The chemical problem at this site is covering a long, mostly greasy surface that has charged side chains scattered among its leucines, isoleucines and aromatic rings. The target is a STAS/SEC14 domain-containing protein from Aliamphritea, and the binder is a three-helix minibinder of 73 residues. All structures and binding effects here are computed, not measured.

Target sequence: MFALLPQSEASIYGFKITGKLSLDDEKTMIHLLNDGIADYGKVRVLVDIDDYTGASATALWEDLKWMSSHITAVERLAIVVDSEALAWLIRQDARIAKYVGVEEKHFMPADTDSAWDWLTAD

Starting binder: QKYTTEEKIKIFFLATHFYIMYALLEANLAEEEDPDEEAVANAEEFLFLARRVLFNGDFTDEIVDRFIRLLEQ

The two are predicted to dock like this:
């Protein structure tokens, strides 16, 4: 299940993904982000992953293709997920992301308010 | 073909990012009911090249070109 979060405003987009990330969910997220980039030039993104059970290979491939053409438009990426394994992997990804101009951070669900604060800070 | 440092850094990030995200999500790939076989094949080839970069340090202009061609499909 996929939802745009109500805290989303201006160039800041929050998404909640429950269970499996489907190709349709990925396409919806891409459409919304493309609109944000058209309107603001750059976006900041929160992805809240709840009860995660996986993602389709085709969704992951579409995500990568979108990143390849839009990577410079993403300023900050906050990933909220209650998983130590995912947290560690996201931290490794974040180390590389900064070299392409993307600030990426993991947050536990208890720290979701801090994630929104970080995305709204200048 | 000659690629700028900026282009190579971008491709390196995409390769490492995809490998990391694929490893996170690998457990569910076999359960896809009606996969887009072309997209799956492209993802698997991209992942194979990413592994060559990560484990063999095989980040040549030829490999960069192959990454770019996959992304342009």
């Amino acid at each position: 299940m996929f939802a745009l979060l109500p805290q989303s405003e201006a160039s800041i987009y929050g998404f909640k993904i429950t269970g499996k990330l489907s190709l349709d969910d990925e396409k919806t997220m891409i459409h919304l982000l493309n609109d944000g980039i058209a309107d603001y030039g750059k976006v900041r993104v929160l992805v809240d992953i709840d009860d995660y059970t996986g993602a389709s290979a085709t969704a992951l491939w579409e995500d990568l293709k979108w990143m390849s053409s839009h990577i410079t438009a993403v300023e900050r990426l906050a990933i909220v997920v209650d998983s130590e394994a995912l947290a560690w992997l996201i931290r490794q990804d974040a180390r590389i992301a900064k070299y392409v101009g993307v600030e990426e951070k993991h947050f536990m669900p208890a720290d979701t308010d801090s994630a929104w604060d970080w995305l709204t800070a200048d | 073909q000659k690629y700028t440092t900026e282009e190579k850094i971008k491709i390196f990030f995409l390769a490492t990012h995809f490998y990391i995200m694929y490893a996170l999500l690998e457990a569910n790939l076999a359960e896809e009911e009606d996969p887009d076989e072309e997209a799956v094949a492209n993802a698997e080839e991209f992942l194979f090249l990413a592994r060559r970069v990560l484990f063999n340090g095989d980040f040549t202009d030829e490999i960069v070109d192959r990454f770019i061609r996959l992304l342009e499909q």

Every swap is in the binder, and each variant is built on the best design so far.

## Variant 1: Tyr22Val/Leu25Phe/Phe67Met

On binder helix 1, Tyr22 rests against target Leu60, and Leu25 touches target Tyr52, Gly54, Ala55 and Leu60. Binder Phe67, on helix 3, has no steady target contact. According to the structural model, the three swaps increase binding.

The new Phe25 leaves target Tyr52 but reaches Ile17, Leu21 and Ile49, while binder Val22 only grazes target Leu60. A larger ring filling a hydrophobic recess is the likeliest explanation, though no swap is tested alone. All three are carried forward.

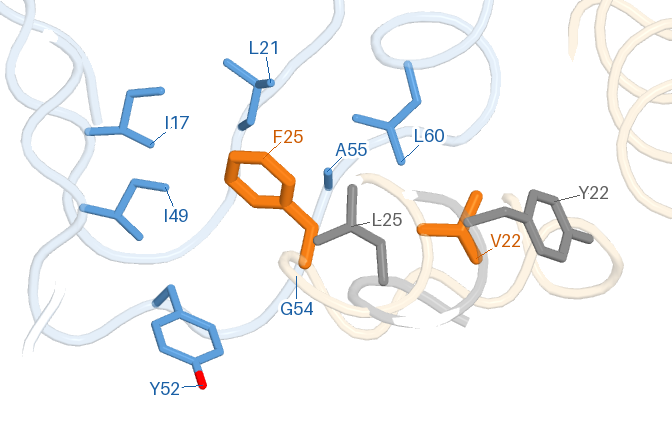
Leu25Phe and Tyr22Val near target Ile17, Leu21, Ile49 and Leu60, with old side chains gray, new ones orange and target residues blue. Each close-up shows one of several predicted models, with close polar atoms joined by dashes; the text goes by what most predictions agree on, which may be fewer bonds.

## Variant 2: Phe18Arg

Binder Phe18, midway along helix 1, lies against target Leu60, Trp61 and Leu64. With arginine in its place, predicted affinity falls sharply.

Arg18 keeps only the contact with target Leu64. The swap probably costs twice, removing a broad nonpolar face and putting a charge where it is hard to solvate.

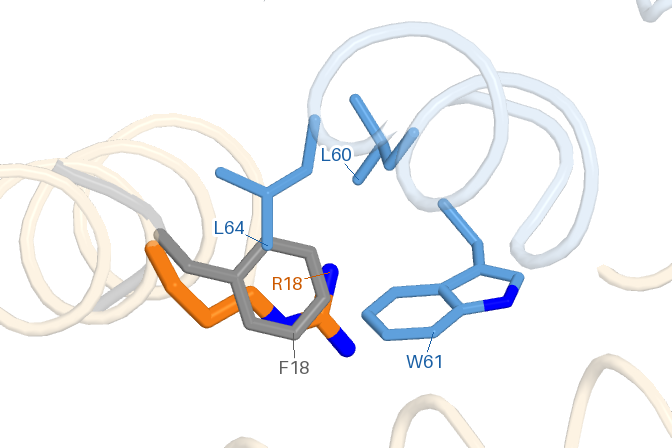
Phe18Arg beside target Leu60, Trp61 and Leu64.

## Variant 3: Phe59Leu

Phe59 sits in a binder loop with no lasting target contact. The leucine variant's modelled binding is on par with that of the best design so far.

Leucine makes no steady contact either, which presumably explains the indifference. The swap is not kept.

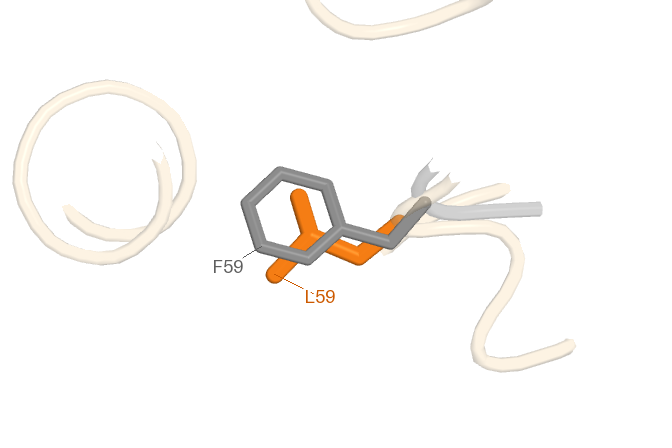
Phe59Leu, with no target residue near enough to draw.

## Variant 4: Phe46Leu

From binder helix 2, Phe46 touches target Trp61 and Leu64. As long as Phe46Leu is included, the binder is expected to fall far short of the best design so far.

Leu46 reaches target Trp61 but not Leu64, and binder Leu70 and Leu71 lose their contacts with that tryptophan. Hydrophobicity alone seems insufficient: the ring may both span the two target residues and organize the packing around them.

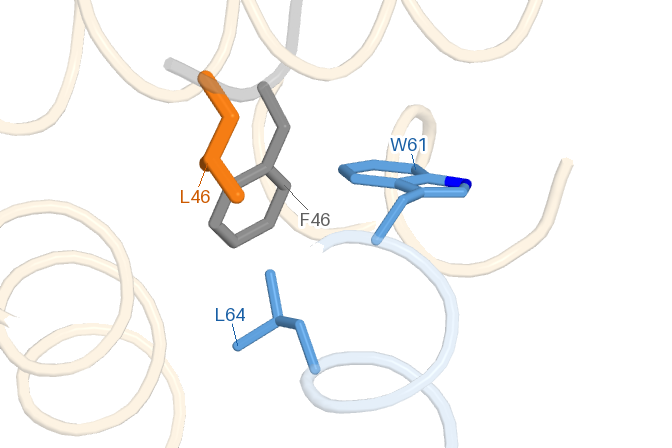
Phe46Leu beside target Trp61 and Leu64.

## Variant 5: Leu14Phe/Phe18Val/Met21Leu

Along binder helix 1, Leu14 touches target Leu64, Met67 and Ser68, Phe18 covers target Leu60, Trp61 and Leu64, and Met21 meets target Leu60. Should these swaps be made, recognition is predicted to deteriorate badly.

Phe14 trades target Leu64 for Ile71, Val18 retains only target Leu64, and binder Leu21 still meets target Leu60. Binder Lys10 also loses its hydrogen bond to the target's Ser68 backbone. The lost ring at position 18 is a reasonable suspect, given variant 2, but the other swaps may contribute.

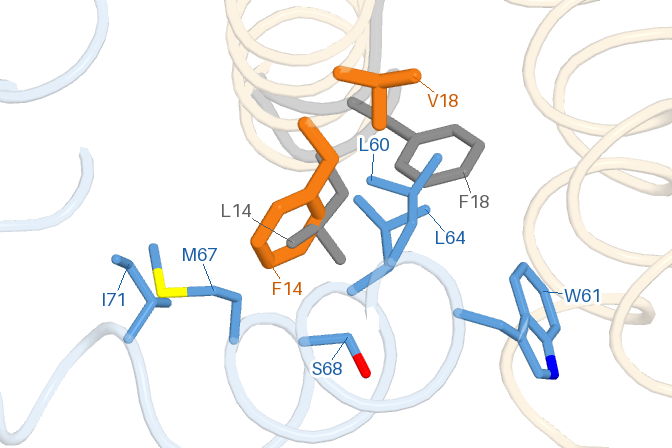
Leu14Phe and Phe18Val near target Leu60, Trp61, Leu64, Met67, Ser68 and Ile71.

## Variant 6: Leu14Arg/Phe18Glu/Ile20Met

Binder Leu14 and Phe18 cover the target's helical surface from Leu60 to Ser68, while binder Ile20 touches target Leu89 and Asp93. For this trio, computed binding is much lower.

The binder cannot be placed reliably on the target, so there are no new contacts to interpret. Introducing two charges against a largely nonpolar surface is a plausible cause.

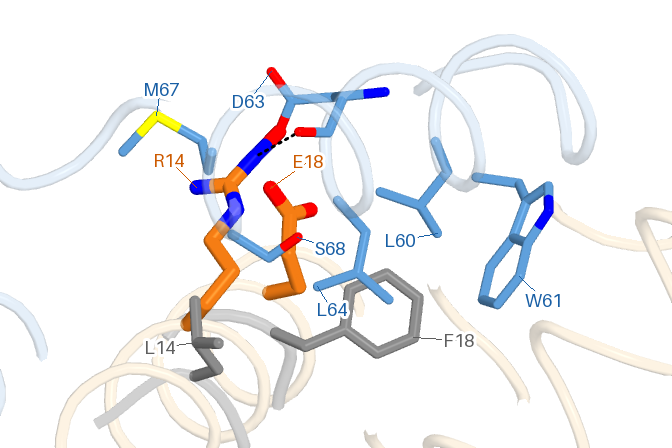
Leu14Arg and Phe18Glu with target Leu60, Trp61, Asp63, Leu64, Met67 and Ser68.

## Variant 7: Ala43Ile

Ala43, on binder helix 2, sits against target Trp61. In the structural model, isoleucine here decreases binding.

Ile43 keeps that contact and adds target Ala57, but binder Phe25 loses target Ile17, Leu21 and Ile49. The branched side chain may act as a wedge, shifting the binder enough that a local gain costs packing elsewhere.

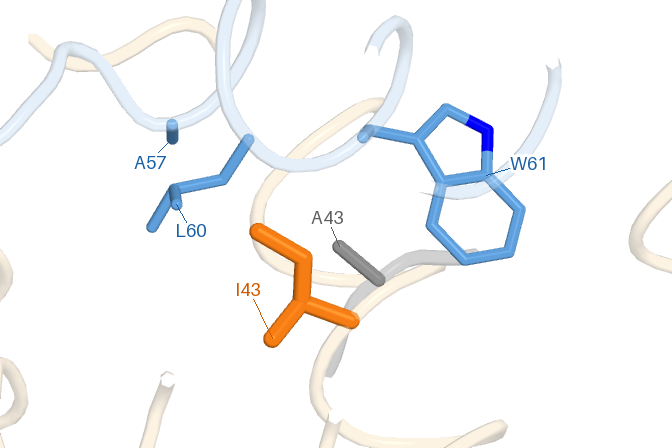
Ala43Ile beside target Ala57, Leu60 and Trp61.

## Variant 8: Thr16Ser

In the best design so far, Thr16 on helix 1 touches target Asp93 without hydrogen bonding to it. With serine there, affinity is expected to increase.

Ser16 forms a hydrogen bond to target Asp93, and the backbone of binder His17 gains one too. Dropping threonine's methyl group probably lets the hydroxyl approach the carboxylate at a better angle. This swap is carried forward.

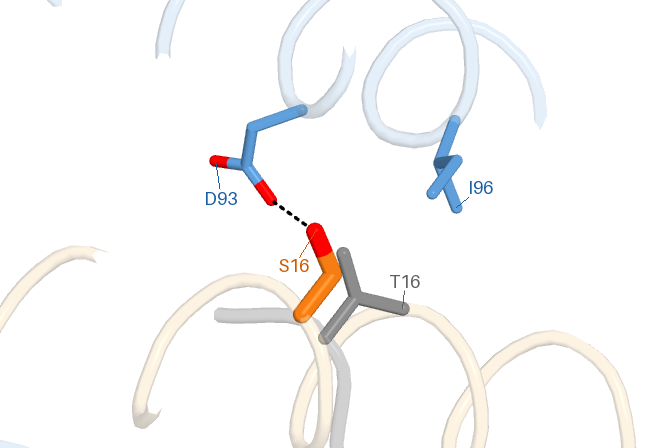
Thr16Ser beside target Asp93 and Ile96.

## Variant 9: Phe12Leu

Phe12, on binder helix 1, leans on target Ile96. The leucine variant's predicted binding is about level with that of the best design so far.

Leu12 preserves the contact, suggesting that a smaller hydrophobic side chain can do this job. With no clear gain, phenylalanine stays.

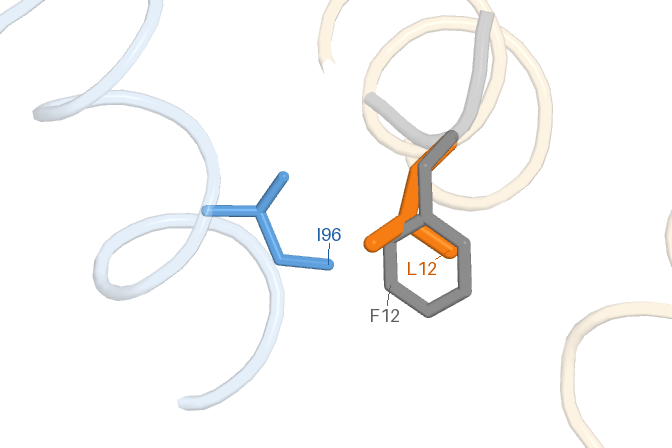
Phe12Leu beside target Ile96.

## Variant 10: Ile9Met/Phe13Val/Phe25Tyr

Binder Ile9 touches target Tyr99, and Phe13, a turn along helix 1, nestles among target Ile71, Ile96, Ala97 and Val100. Binder Phe25 occupies its recess and shares a backbone hydrogen bond with target Gly54. With these swaps included, the binder is predicted to underperform the best design so far.

Met9 keeps its contact, but Val13 loses target Ile71, and Tyr25 loses target Ile17, Leu21 and the backbone bond. Valine's short reach and a hydroxyl ill suited to a greasy recess could both matter.

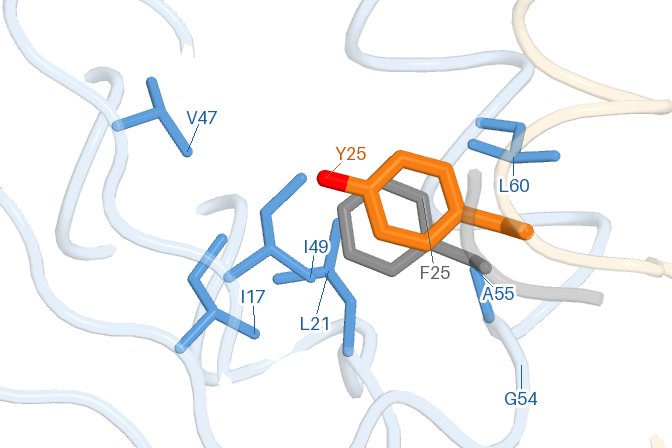
Phe25Tyr among target Ile17, Leu21, Ile49, Gly54, Ala55 and Leu60.

## Variant 11: Leu24Ile

Late in binder helix 1, Leu24 touches the target's strand residues Ile49, Ile79 and Val81. Should it become isoleucine, modelled recognition continues essentially unaltered.

Ile24 keeps target Ile49 and exchanges the other two for Leu86 and Ile90. One set of hydrophobic partners appears about as good as the other. The swap is not kept.

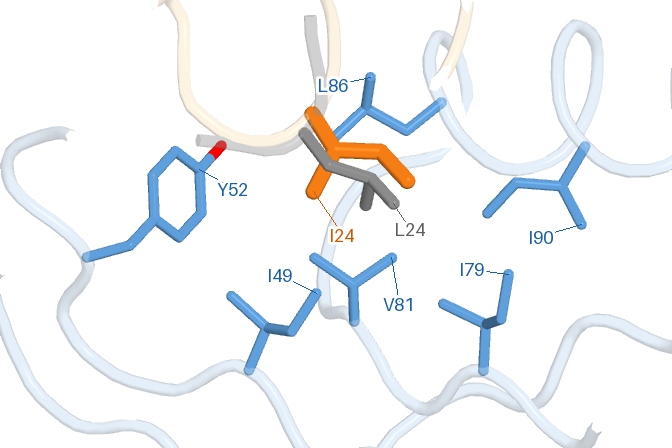
Leu24Ile among target Ile49, Ile79, Val81, Leu86 and Ile90.

## Variant 12: His17Asp

His17, on binder helix 1, touches target Met67 and hydrogen bonds to target Asp93 through both side chain and backbone. For His17Asp, predicted binding is roughly steady.

Asp17 retains only the backbone bond and lies near the like charges of target Asp63 and Asp93. Binder Phe13 and Met21 pick up target Asp93 and Leu64 respectively, but the contacts do not really explain the tolerance. Histidine stays.

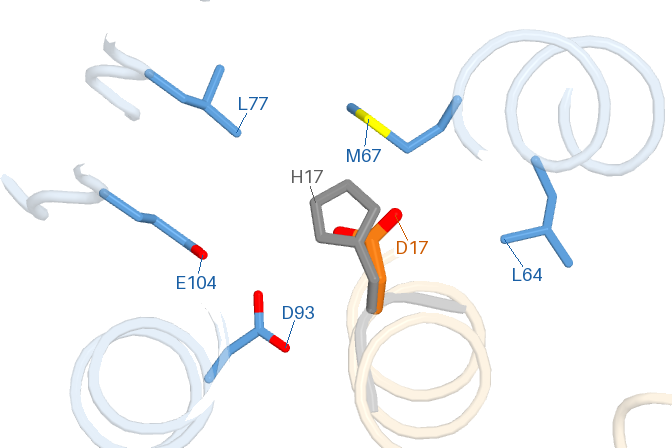
His17Asp near target Leu64, Met67, Leu77, Asp93 and Glu104.

## Variant 13: Leu24Arg

Binder Leu24 faces the nonpolar side chains of target Ile49, Ile79 and Val81. If it becomes arginine, affinity is expected to decrease.

Arg24 touches only target Leu86, and the bonds from binder Ser16 and the His17 backbone to target Asp93 disappear. The charge likely avoids the hydrophobic strands, disturbing how helix 1 sits.

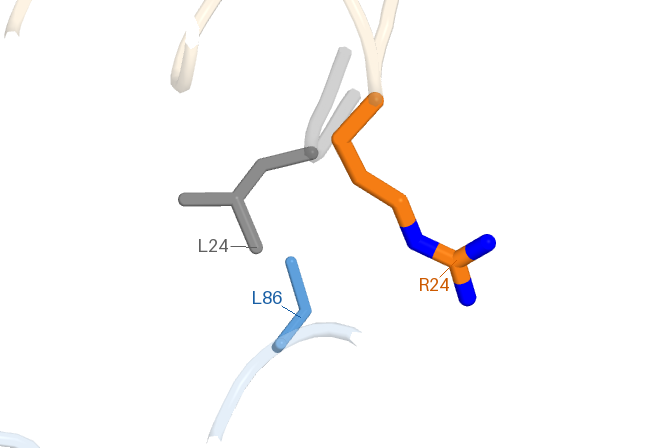
Leu24Arg beside target Leu86, with the old binder overlaid on the new pose.

## Variant 14: Val40Ala/Ala43Leu/Phe46Leu

On binder helix 2, Val40 touches target Ala57, Ala43 meets target Trp61, and Phe46 spans target Trp61 and Leu64. This variant's computed binding is far weaker than that of the best design so far.

Leu43 reaches target Ala57, Leu60 and Trp61, but Ala40 and Leu46 hardly reach their former partners, and binder Phe18 loses target Leu60 and Trp61. Phe46Leu is already very costly alone, and bulk at position 43 may crowd Phe18 instead of compensating.

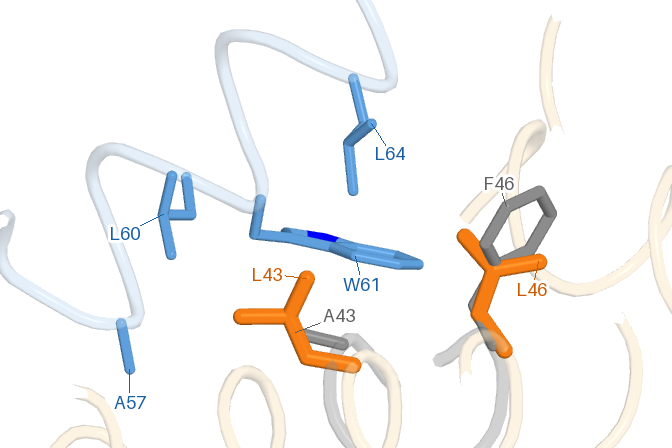
Ala43Leu and Phe46Leu beside target Ala57, Leu60, Trp61 and Leu64.

## Variant 15: Phe18Tyr/Leu24Glu/Phe46Trp

Binder Phe18 and Phe46 share target Trp61 and Leu64, the former also touching Leu60, while binder Leu24 rests on the target's strands. The model has this combination decreasing binding.

Tyr18 loses target Trp61 but hydrogen bonds to Asp63, and binder Trp46 keeps both partners. Glu24 leaves the strands for target Leu86, just as arginine does. That parallel makes the charge a suspect, although the aromatic swaps cannot be judged separately.

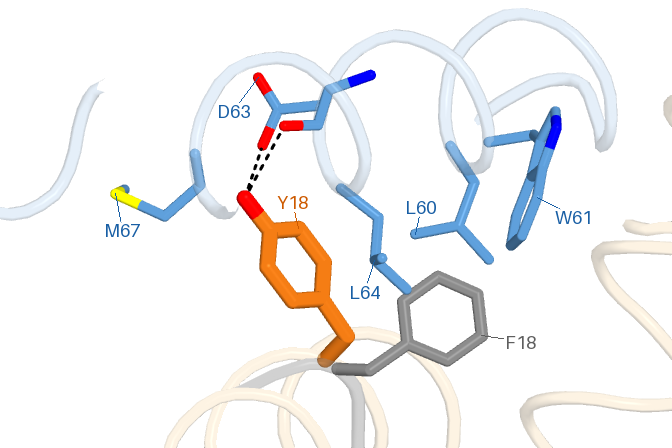
Phe18Tyr among target Leu60, Trp61, Asp63, Leu64 and Met67.

## Variant 16: His17Arg/Glu32Asp/Phe46Met

Binder His17 bonds to target Asp93, and Phe46 covers target Trp61 and Leu64. Glu32, in a binder loop, forms a salt bridge with target Lys20 and touches Ser56 and Ala57. With all three swaps in place, the binder is predicted to trail the best design so far by a wide margin.

Arg17 loses the hydrogen bonds and only skims the target. The shorter Asp32 bonds to target Ser56 but gives up the salt bridge, while Met46 keeps both partners without offering a flat ring. Any of these could contribute.

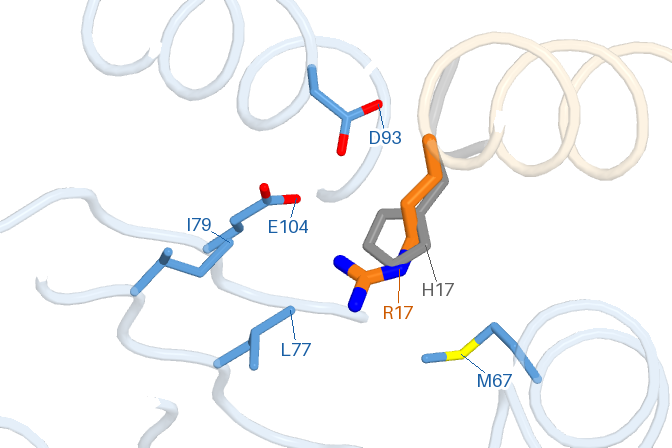
His17Arg near target Met67, Leu77, Ile79, Asp93 and Glu104.

## Variant 17: Phe12His/Phe13Leu/Ala43Arg

Binder Phe12 touches target Ile96, Phe13 meets target Ile71, Ile96, Ala97 and Val100, and Ala43 abuts target Trp61. Should these swaps be made, predicted recognition deteriorates.

His12 keeps its contact, Leu13 loses target Val100, and Arg43 adds target Ala57. Binder His17 switches its hydrogen bonding from target Asp93 to Asp63. Reduced coverage at position 13 and crowding at 43 both fit the earlier variants, but neither is isolated here.

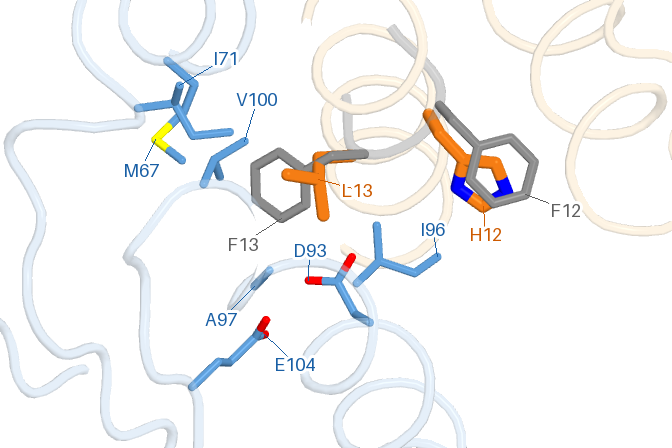
Phe13Leu and Phe12His near target Ile71, Asp93, Ile96, Ala97 and Val100.

## The resulting design

The best design overall is variant 8, which carries Thr16Ser/Tyr22Val/Leu25Phe/Phe67Met. It is predicted to bind better than the starting design, with a confidently modelled interface.

Final sequence: QKYTTEEKIKIFFLASHFYIMVALFEANLAEEEDPDEEAVANAEEFLFLARRVLFNGDFTDEIVDRMIRLLEQ

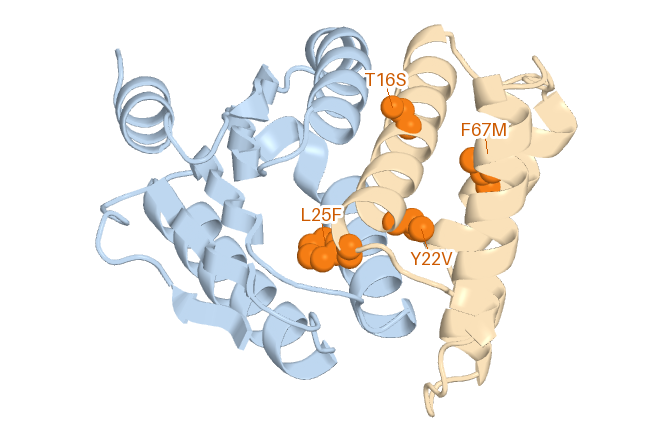
The whole final complex, with the target pale blue, the binder pale orange and side chains that differ from the start as orange spheres.

## What this target wants

The predictions favor aromatic coverage of target Leu60, Trp61 and Leu64, supplied by binder Phe18 and Phe46, with a small residue at position 43 beside them. On helix 1, they favor Phe25 reaching toward target Ile17, Leu21 and Ile49, and Phe13 spanning target Ile71 and Val100, though both preferences rest on combined swaps. Binder position 24 takes leucine or isoleucine, and position 12 phenylalanine or leucine.

Among polar contacts, the best supported is a small hydroxyl at binder position 16 bonding to target Asp93. The salt bridge from binder Glu32 to target Lys20 may be worth preserving, while binder position 17 accepts either histidine or aspartate.

The predictions argue against charge at binder positions 18 and 24, smaller side chains at 18 and 46, and bulk at 43. A new contact at one spot seems to be worth little if it pulls the binder off the hydrophobic surface elsewhere.